The target was human vacuolar protein sorting-associated protein 28 homolog (VPS28), specifically its C-terminal domain.

Target sequence: NLNRCIADVVSLFITVMDKLRLEIRAMDEIQPDLRELMETMHRMSHLPPDFEGRQTVSQWLQTLSGMSASDELDDSQVRQMLFDLESAYNAFNRFLH

Starting minibinder sequence: MRPPSRAERRREEARRLAERLRRRAERTGDPRDYIRLEVREEFASPDGPNIEYLRETAERLLQ

A model of the two together, with the target as the first chain:
């Protein structure tokens, strides 16, 4: 239901950002969370199709698709992903109001 | 037995992350790291997170 989807999206945004802050940056730690985040947002019919978080997550999934499971994001990518996800999470939170 | 459910996997992950966040918060002294720890501990709850509490706590990080 909608409340479950909202909780899942909030949880996944925070989880990925926490992993990045904790220097957990291997592709196989990050990609499953971003996939689940994308899938959960896709199930939310109330999100506009142009919600920036979809585009943000999609672009990062594209980047990750070129990596091996044990490859790690470099420092520049970690900083950029953290910034992108914080921005997307803020936008998502505004939709909830 | 079958693979753990998504919820079970998330609770185990939350415990692992909480341990790491506690060490980081103690090292940094950053109040935002303690809020992040509080969020992780809620995800580790046996009954799953209280969604209203989680949203309120996460909003403190946005300020």
């Amino acid at each position: 239901n909608l409340n479950r989807c909202i909780a899942d999206v909030v949880s996944l945004f925070i989880t990925v950002m926490d992993k990045l802050r904790l220097e957990i940056r291997a592709m196989d730690e990050i990609q499953p969370d971003l996939r689940e985040l994308m899938e959960t947002m896709h199930r939310m019919s109330h999100l506009p199709p142009d919600f920036e978080g979809r585009q943000t997550v999609s672009q990062w999934l594209q980047t990750l698709s070129g990596m091996s499971a044990s490859d790690e994001l470099d420092d520049s990518q970690v900083r950029q992903m953290l910034f992108d996800l914080e921005s997307a999470y803020n936008a998502f939170n505004r939709f909830l109001h | 037995m079958r693979p753990p459910s998504r919820a079970e996997r998330r609770r185990e992950e939350a415990r692992r992350l909480a341990e790491r966040l506690r060490r980081r918060a103690e090292r940094t002294g950053d109040p935002r790291d303690y809020i992040r720890l509080e969020v992780r501990e809620e995800f580790a709850s046996p009954d799953g997170p209280n969604i209203e509490y989680l949203r309120e706590t996460a909003e403190r990080l946005l300020q």

Every structure here, and every gain, loss or tie in binding, was computed rather than measured.

The first design made two swaps in helix 1 of the binder, R10->N and L17->Y. In the starting binder, our baseline, R10 formed salt bridges with target D33 and E36, and L17 rested against target K19. The predicted consequence was greatly weakened binding. No reliable bound arrangement emerged, so contacts could not show which swap mattered, though losing the salt bridges was a plausible cost.

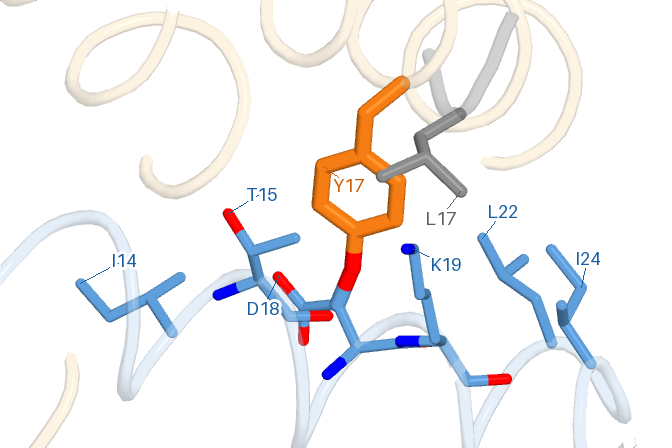
Binder swap L17->Y near target D18, K19 and L22, with the old side chain in gray, the new one in orange and target residues in blue. Dashes in these pictures mark polar contacts in a single prediction; only those that persist from model to model count as bonds in the text.

Next came R24->A and L62->S. Binder R24, in helix 1, hydrogen-bonded to the backbone of target R21 and touched target L22, while L62, in the binder's tail, lay against target Y89. Under these swaps, predicted affinity went down. The binder could not be placed with confidence. Both replacements were much smaller, so lost packing at either site may have contributed.

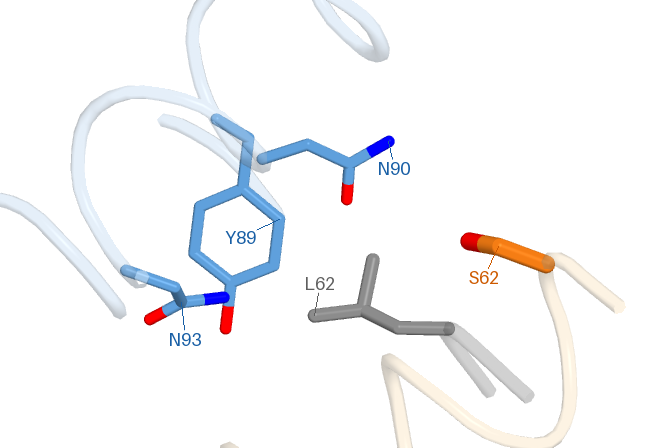
Binder swap L62->S beside target Y89, N90 and N93.

Then R10->N was tried alone, replacing the arginine that paired with target D33 and E36. Against the target, this form was predicted to perform worse than the baseline. The asparagine made no lasting contact, and elsewhere binder R24 lost its backbone hydrogen bond. A short, neutral side chain probably could not stand in for a long, positive one at this acidic patch. The drop was smaller than in the first design, suggesting that L17->Y had added harm of its own.

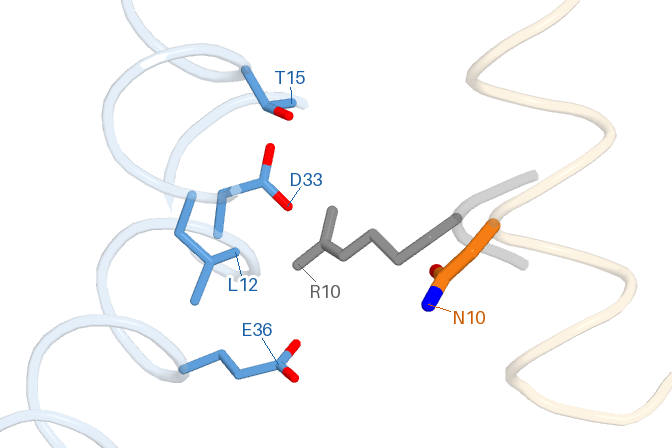
Binder swap R10->N with target L12, T15, D33 and E36.

Another design combined L17->E with A58->F. Binder L17 touched target K19, and A58, in helix 3, sat against target Y89. The computed consequence was weakened binding. There was no trustworthy structure to explain it. Glutamate might have spoiled a nonpolar contact with the lysine's carbon chain, or phenylalanine might have crowded a space that suited alanine.

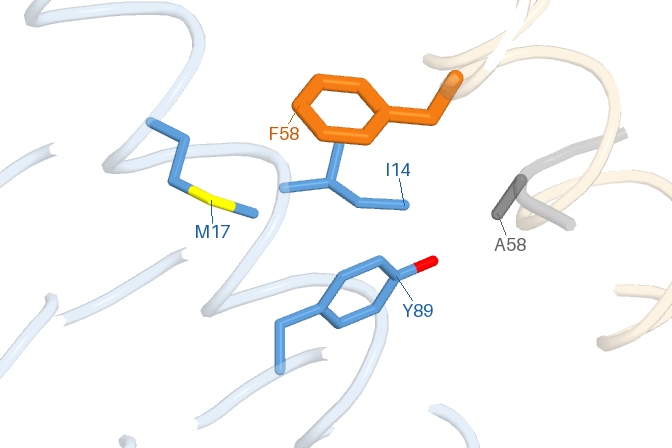
Binder swap A58->F among target I14, M17 and Y89.

In helix 2 of the binder, F43->N replaced an aromatic ring that lay over target S11. Under this single swap, modelled affinity went down. No dependable complex was obtained, but a reasonable inference was that the position needed more nonpolar surface than a small amide could offer.

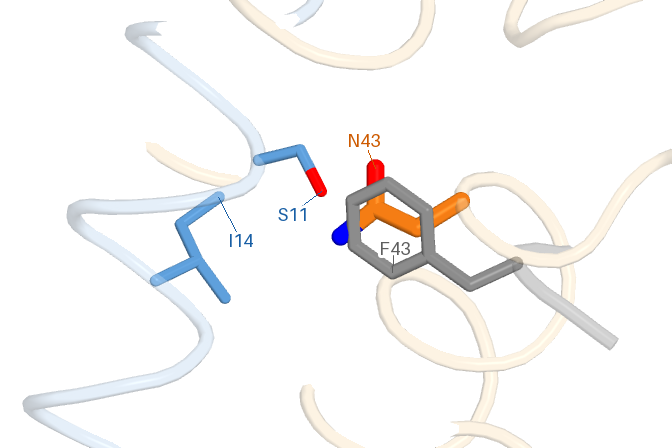
Binder swap F43->N near target S11 and I14.

R40->T and E59->N came together. Binder R40, in helix 2, touched and hydrogen-bonded to target T15 and formed a salt bridge with target D18; binder E59, in helix 3, only grazed target N93 and H97. This form was predicted to perform on a par with the baseline, which stayed in place. The threonine hydrogen-bonded to target D18, and the asparagine to target Y89 and N93. Those bonds may have offset the loss of the arginine's contacts.

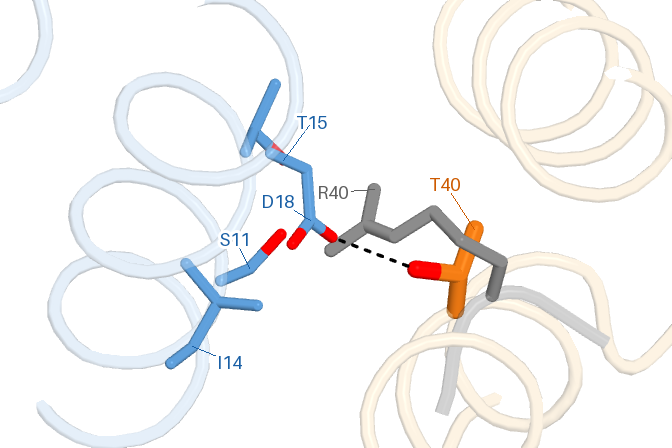
Binder swap R40->T with target S11, I14, T15 and D18.

The next swaps were E13->Q in helix 1 and R36->S in helix 2. Binder E13 formed a salt bridge with target K19 but lay near the target's negative E29 and D33, and binder R36 leaned on the similarly positive target R21. The predicted consequence was weakened binding. The glutamine hardly reached the target, while the serine hydrogen-bonded to target D18, which lost its salt bridge with binder R40. Relieving repulsion apparently did not repay the lost attractions, although the two effects were not separated.

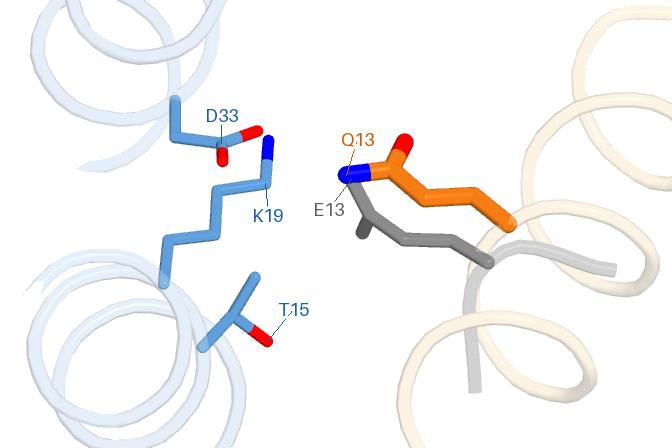
Binder swap E13->Q near target T15, K19 and D33.

R6->N was paired with E59->T. Binder R6, early in helix 1, formed salt bridges with target D8 and E36 while sitting near the positive target R43; binder E59 brushed target N93 and H97. Under these swaps, computed affinity held steady, and neither was kept. The asparagine had no consistent partner, and the threonine only skimmed target Y89 and N93. Perhaps nearby repulsion had reduced the value of the salt bridges, or a new hydrogen bond from binder R55 to target N93 compensated.

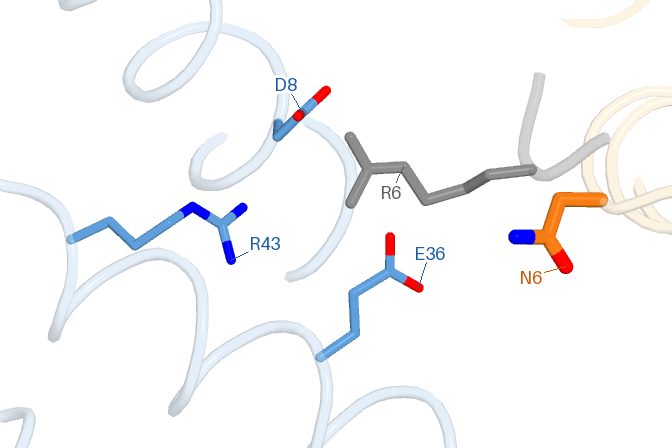
Binder swap R6->N with target D8, E36 and R43.

Then came R24->L and I51->T. Binder R24 engaged the target's R21 backbone and L22, and binder I51, in helix 3, touched target A7. In the prediction, this form performed about as well as the baseline and was not adopted. The leucine lay against target R21 and L22, and the threonine still met target A7. Retained packing, along with new salt bridges from binder D30 and D33 to target R21, may have covered for the missing hydrogen bond.

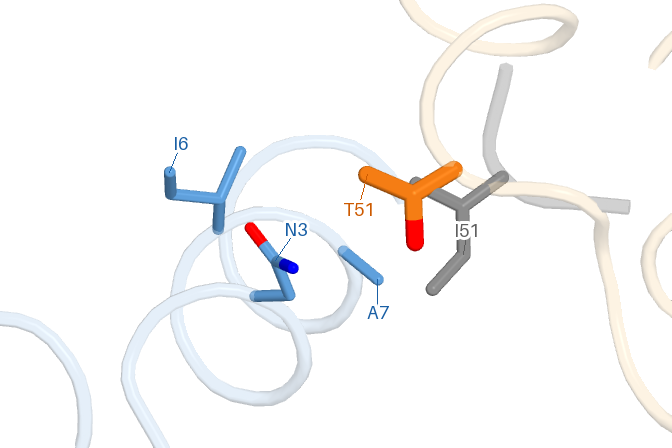
Binder swap I51->T beside target N3, I6 and A7.

The single swap F43->M returned to the helix 2 ring that covered target S11. The predicted consequence was strengthened binding, and this design became the baseline. Methionine kept the contact with target S11, and binder E59 now touched and hydrogen-bonded to target N93. Taken with the asparagine result, this suggested a preference for a sizeable nonpolar side chain, with flexible methionine perhaps settling in more easily than a rigid ring.

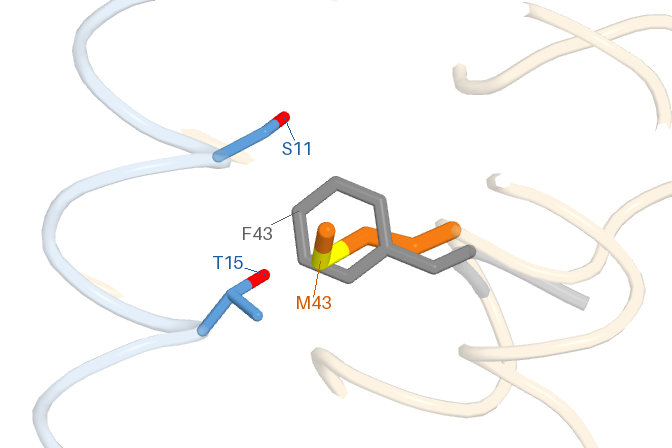
Binder swap F43->M near target S11 and T15.

On that baseline, L21->N and M43->N replaced a helix 1 leucine touching target L22 and the methionine over target S11. Under these swaps, expected affinity fell sharply. The binder had no convincing placement. Making both nonpolar contacts polar was the likely cause, in keeping with the earlier asparagine at binder position 43, but the share of each swap was unknown.

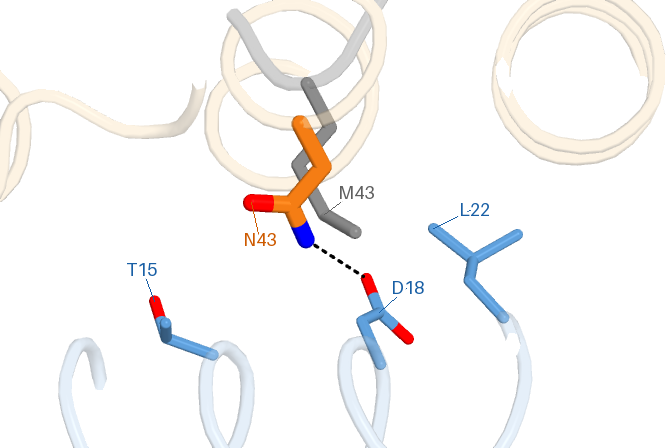
Binder swap M43->N, with the old binder laid onto the new pose and target T15, D18 and L22 drawn.

R20->Y changed a helix 1 arginine that lay across target L22 and I24. Against the target, the tyrosine form was predicted to match the baseline, so arginine stayed. The ring covered the same residues, although binder R24 lost its contacts with target R21 and L22. This nonpolar patch seemed to accept either an aromatic ring or the carbon chain of arginine.

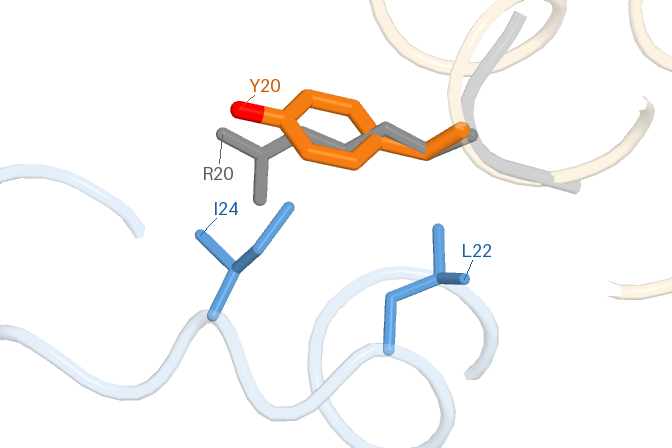
Binder swap R20->Y beside target L22 and I24.

Nearby, L21->V and R24->M altered two binder residues that touched target L22, with the arginine also bonding to the backbone of target R21. The modelled consequence was slightly weakened binding. Both replacements still reached target L22, but the hydrogen bond was gone and salt bridges shifted farther along helix 1. Since an earlier design had tolerated leucine at binder position 24, the shorter valine was a possible cause, though it was never tried alone.

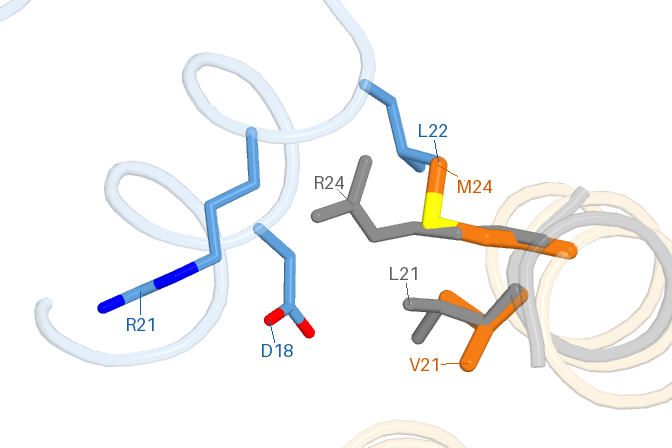
Binder swaps R24->M and L21->V with target D18, R21 and L22.

Toward the binder's other end came R55->L and L62->M. Binder R55, in helix 3, rested on target L96, and binder L62 on target Y89. Under these swaps, predicted affinity went up, and both entered the baseline. The new leucine lay against target I6 and V10, and the methionine stayed on target Y89, while binder E59 let go of target N93. Matching leucine to a hydrophobic patch was an appealing explanation, but the gain belonged to the pair.

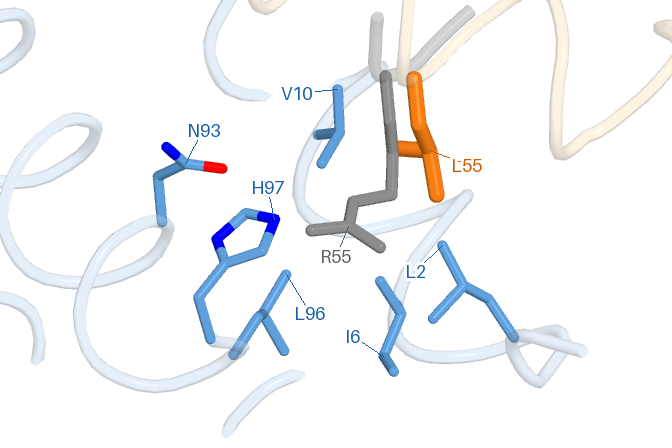
Binder swap R55->L among target I6, V10, N93 and L96.

The following design carried R40->Q and D47->E. Binder R40 hydrogen-bonded to target T15 and paired with target D18, whereas D47, in a binder loop, had no stable contact. This form was predicted to perform far better than the baseline, and replaced it. The glutamine hydrogen-bonded to both target T15 and D18, the glutamate remained unengaged, and the backbone of binder A58 gained a hydrogen bond to target Y89. Glutamine may have had the reach to link both partners, where threonine had bonded only to target D18, without arginine's bulk. An indirect contribution from the loop swap could not be excluded.

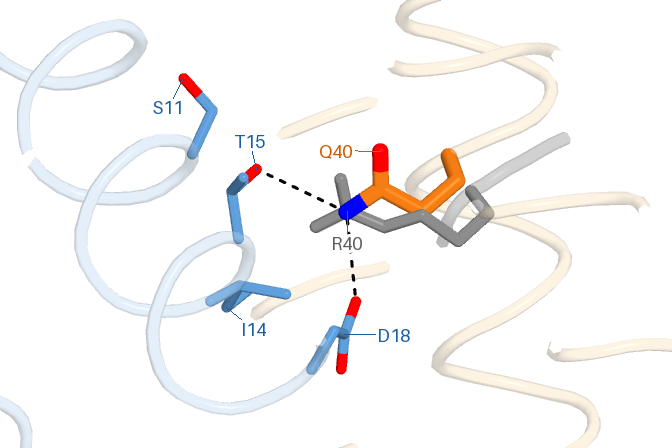
Binder swap R40->Q with target S11, I14, T15 and D18.

Next were L55->F and M62->L. In the updated baseline, binder L55 touched target I6, A7 and V10, and binder M62 touched target Y89 and N93. The computed consequence was preserved binding, and the baseline stood. Phenylalanine covered the same patch, and leucine met target Y89, N90 and N93. Both sites appeared to accept different hydrophobic shapes, hinting that the earlier gain at these positions owed more to replacing arginine.

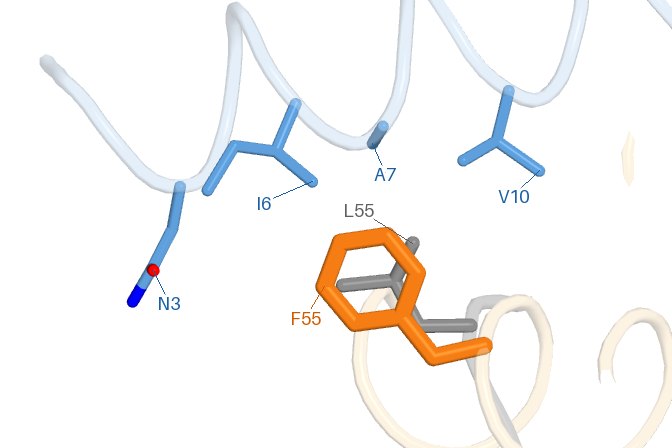
Binder swap L55->F near target N3, I6, A7 and V10.

R20->L was combined with I51->A. Binder R20 now hydrogen-bonded to the backbone of target L22 as well as touching target L22 and I24, and binder I51 contacted target N3, R4 and A7. Under these swaps, modelled affinity held steady, and neither was carried forward. The leucine kept only target L22 and the alanine only target R4. The lost contacts may have mattered little, or been balanced by a new salt bridge from binder R16 to target E29 and a hydrogen bond from the backbone of binder P49 to target R4.

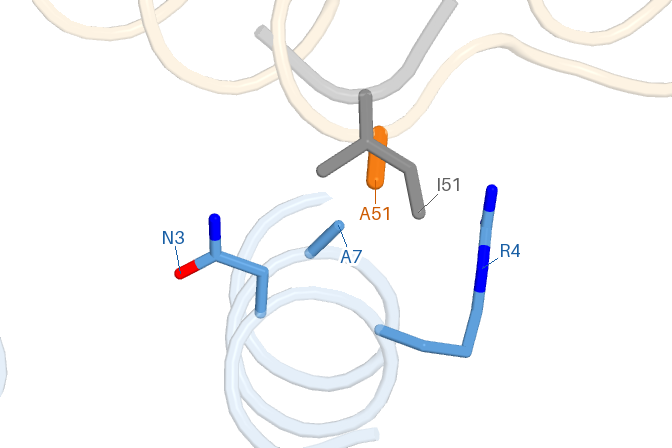
Binder swap I51->A beside target N3, R4 and A7.

R20->L was also tried by itself, replacing the same arginine on target L22 and I24. This form was predicted to perform on a par with the baseline, which was retained. Leucine again touched target L22 without the backbone bond, and salt bridges rearranged early in helix 1. As with tyrosine, some nonpolar contact seemed to be enough here.

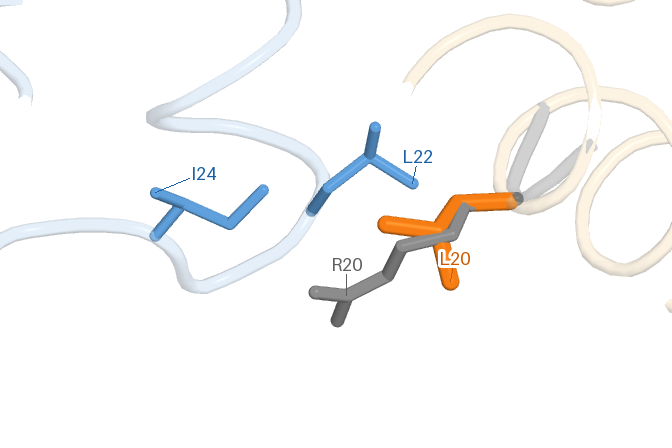
Binder swap R20->L with target L22 and I24.

The best design overall therefore carried F43->M, R55->L, L62->M, R40->Q and D47->E. It had a confidently modelled interface and was predicted to bind far better than the starting binder.

Its sequence: MRPPSRAERRREEARRLAERLRRRAERTGDPRDYIRLEVQEEMASPEGPNIEYLLETAERLMQ

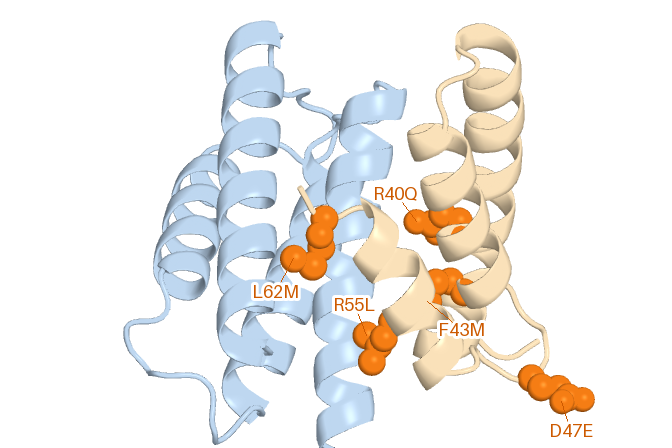
The whole final complex, with the target in pale blue, the binder in pale orange and the side chains that differ from the start as orange spheres.

So what did this target want from a binder? Along binder helix 1, the predictions favored complementary charge: arginine at position 10 facing target D33 and E36 and, less certainly, glutamate at 13 facing target K19. They also favored keeping leucines at binder positions 17 and 21, against target K19 and L22, though that evidence came from paired swaps. Binder position 20 was permissive, and 6, 51 and 59 appeared to be so too.

In binder helix 2, the predictions favored flexible, nonpolar methionine at 43 over target S11, and glutamine at 40 bonding to target T15 and D18, the latter introduced alongside glutamate at binder position 47. In helix 3 and the tail, they favored hydrophobic side chains at 55, against target I6, A7 and V10, and at 62, against target Y89, with alanine retained at binder position 58.

The clearest things to avoid, by these predictions, were asparagine at binder positions 10 and 43, each unfavorable on its own. Paired swaps also cautioned against tyrosine or glutamate at 17, a bulky ring at 58, and small or polar replacements for the binder's packing residues at 21, 24, 36 and 62.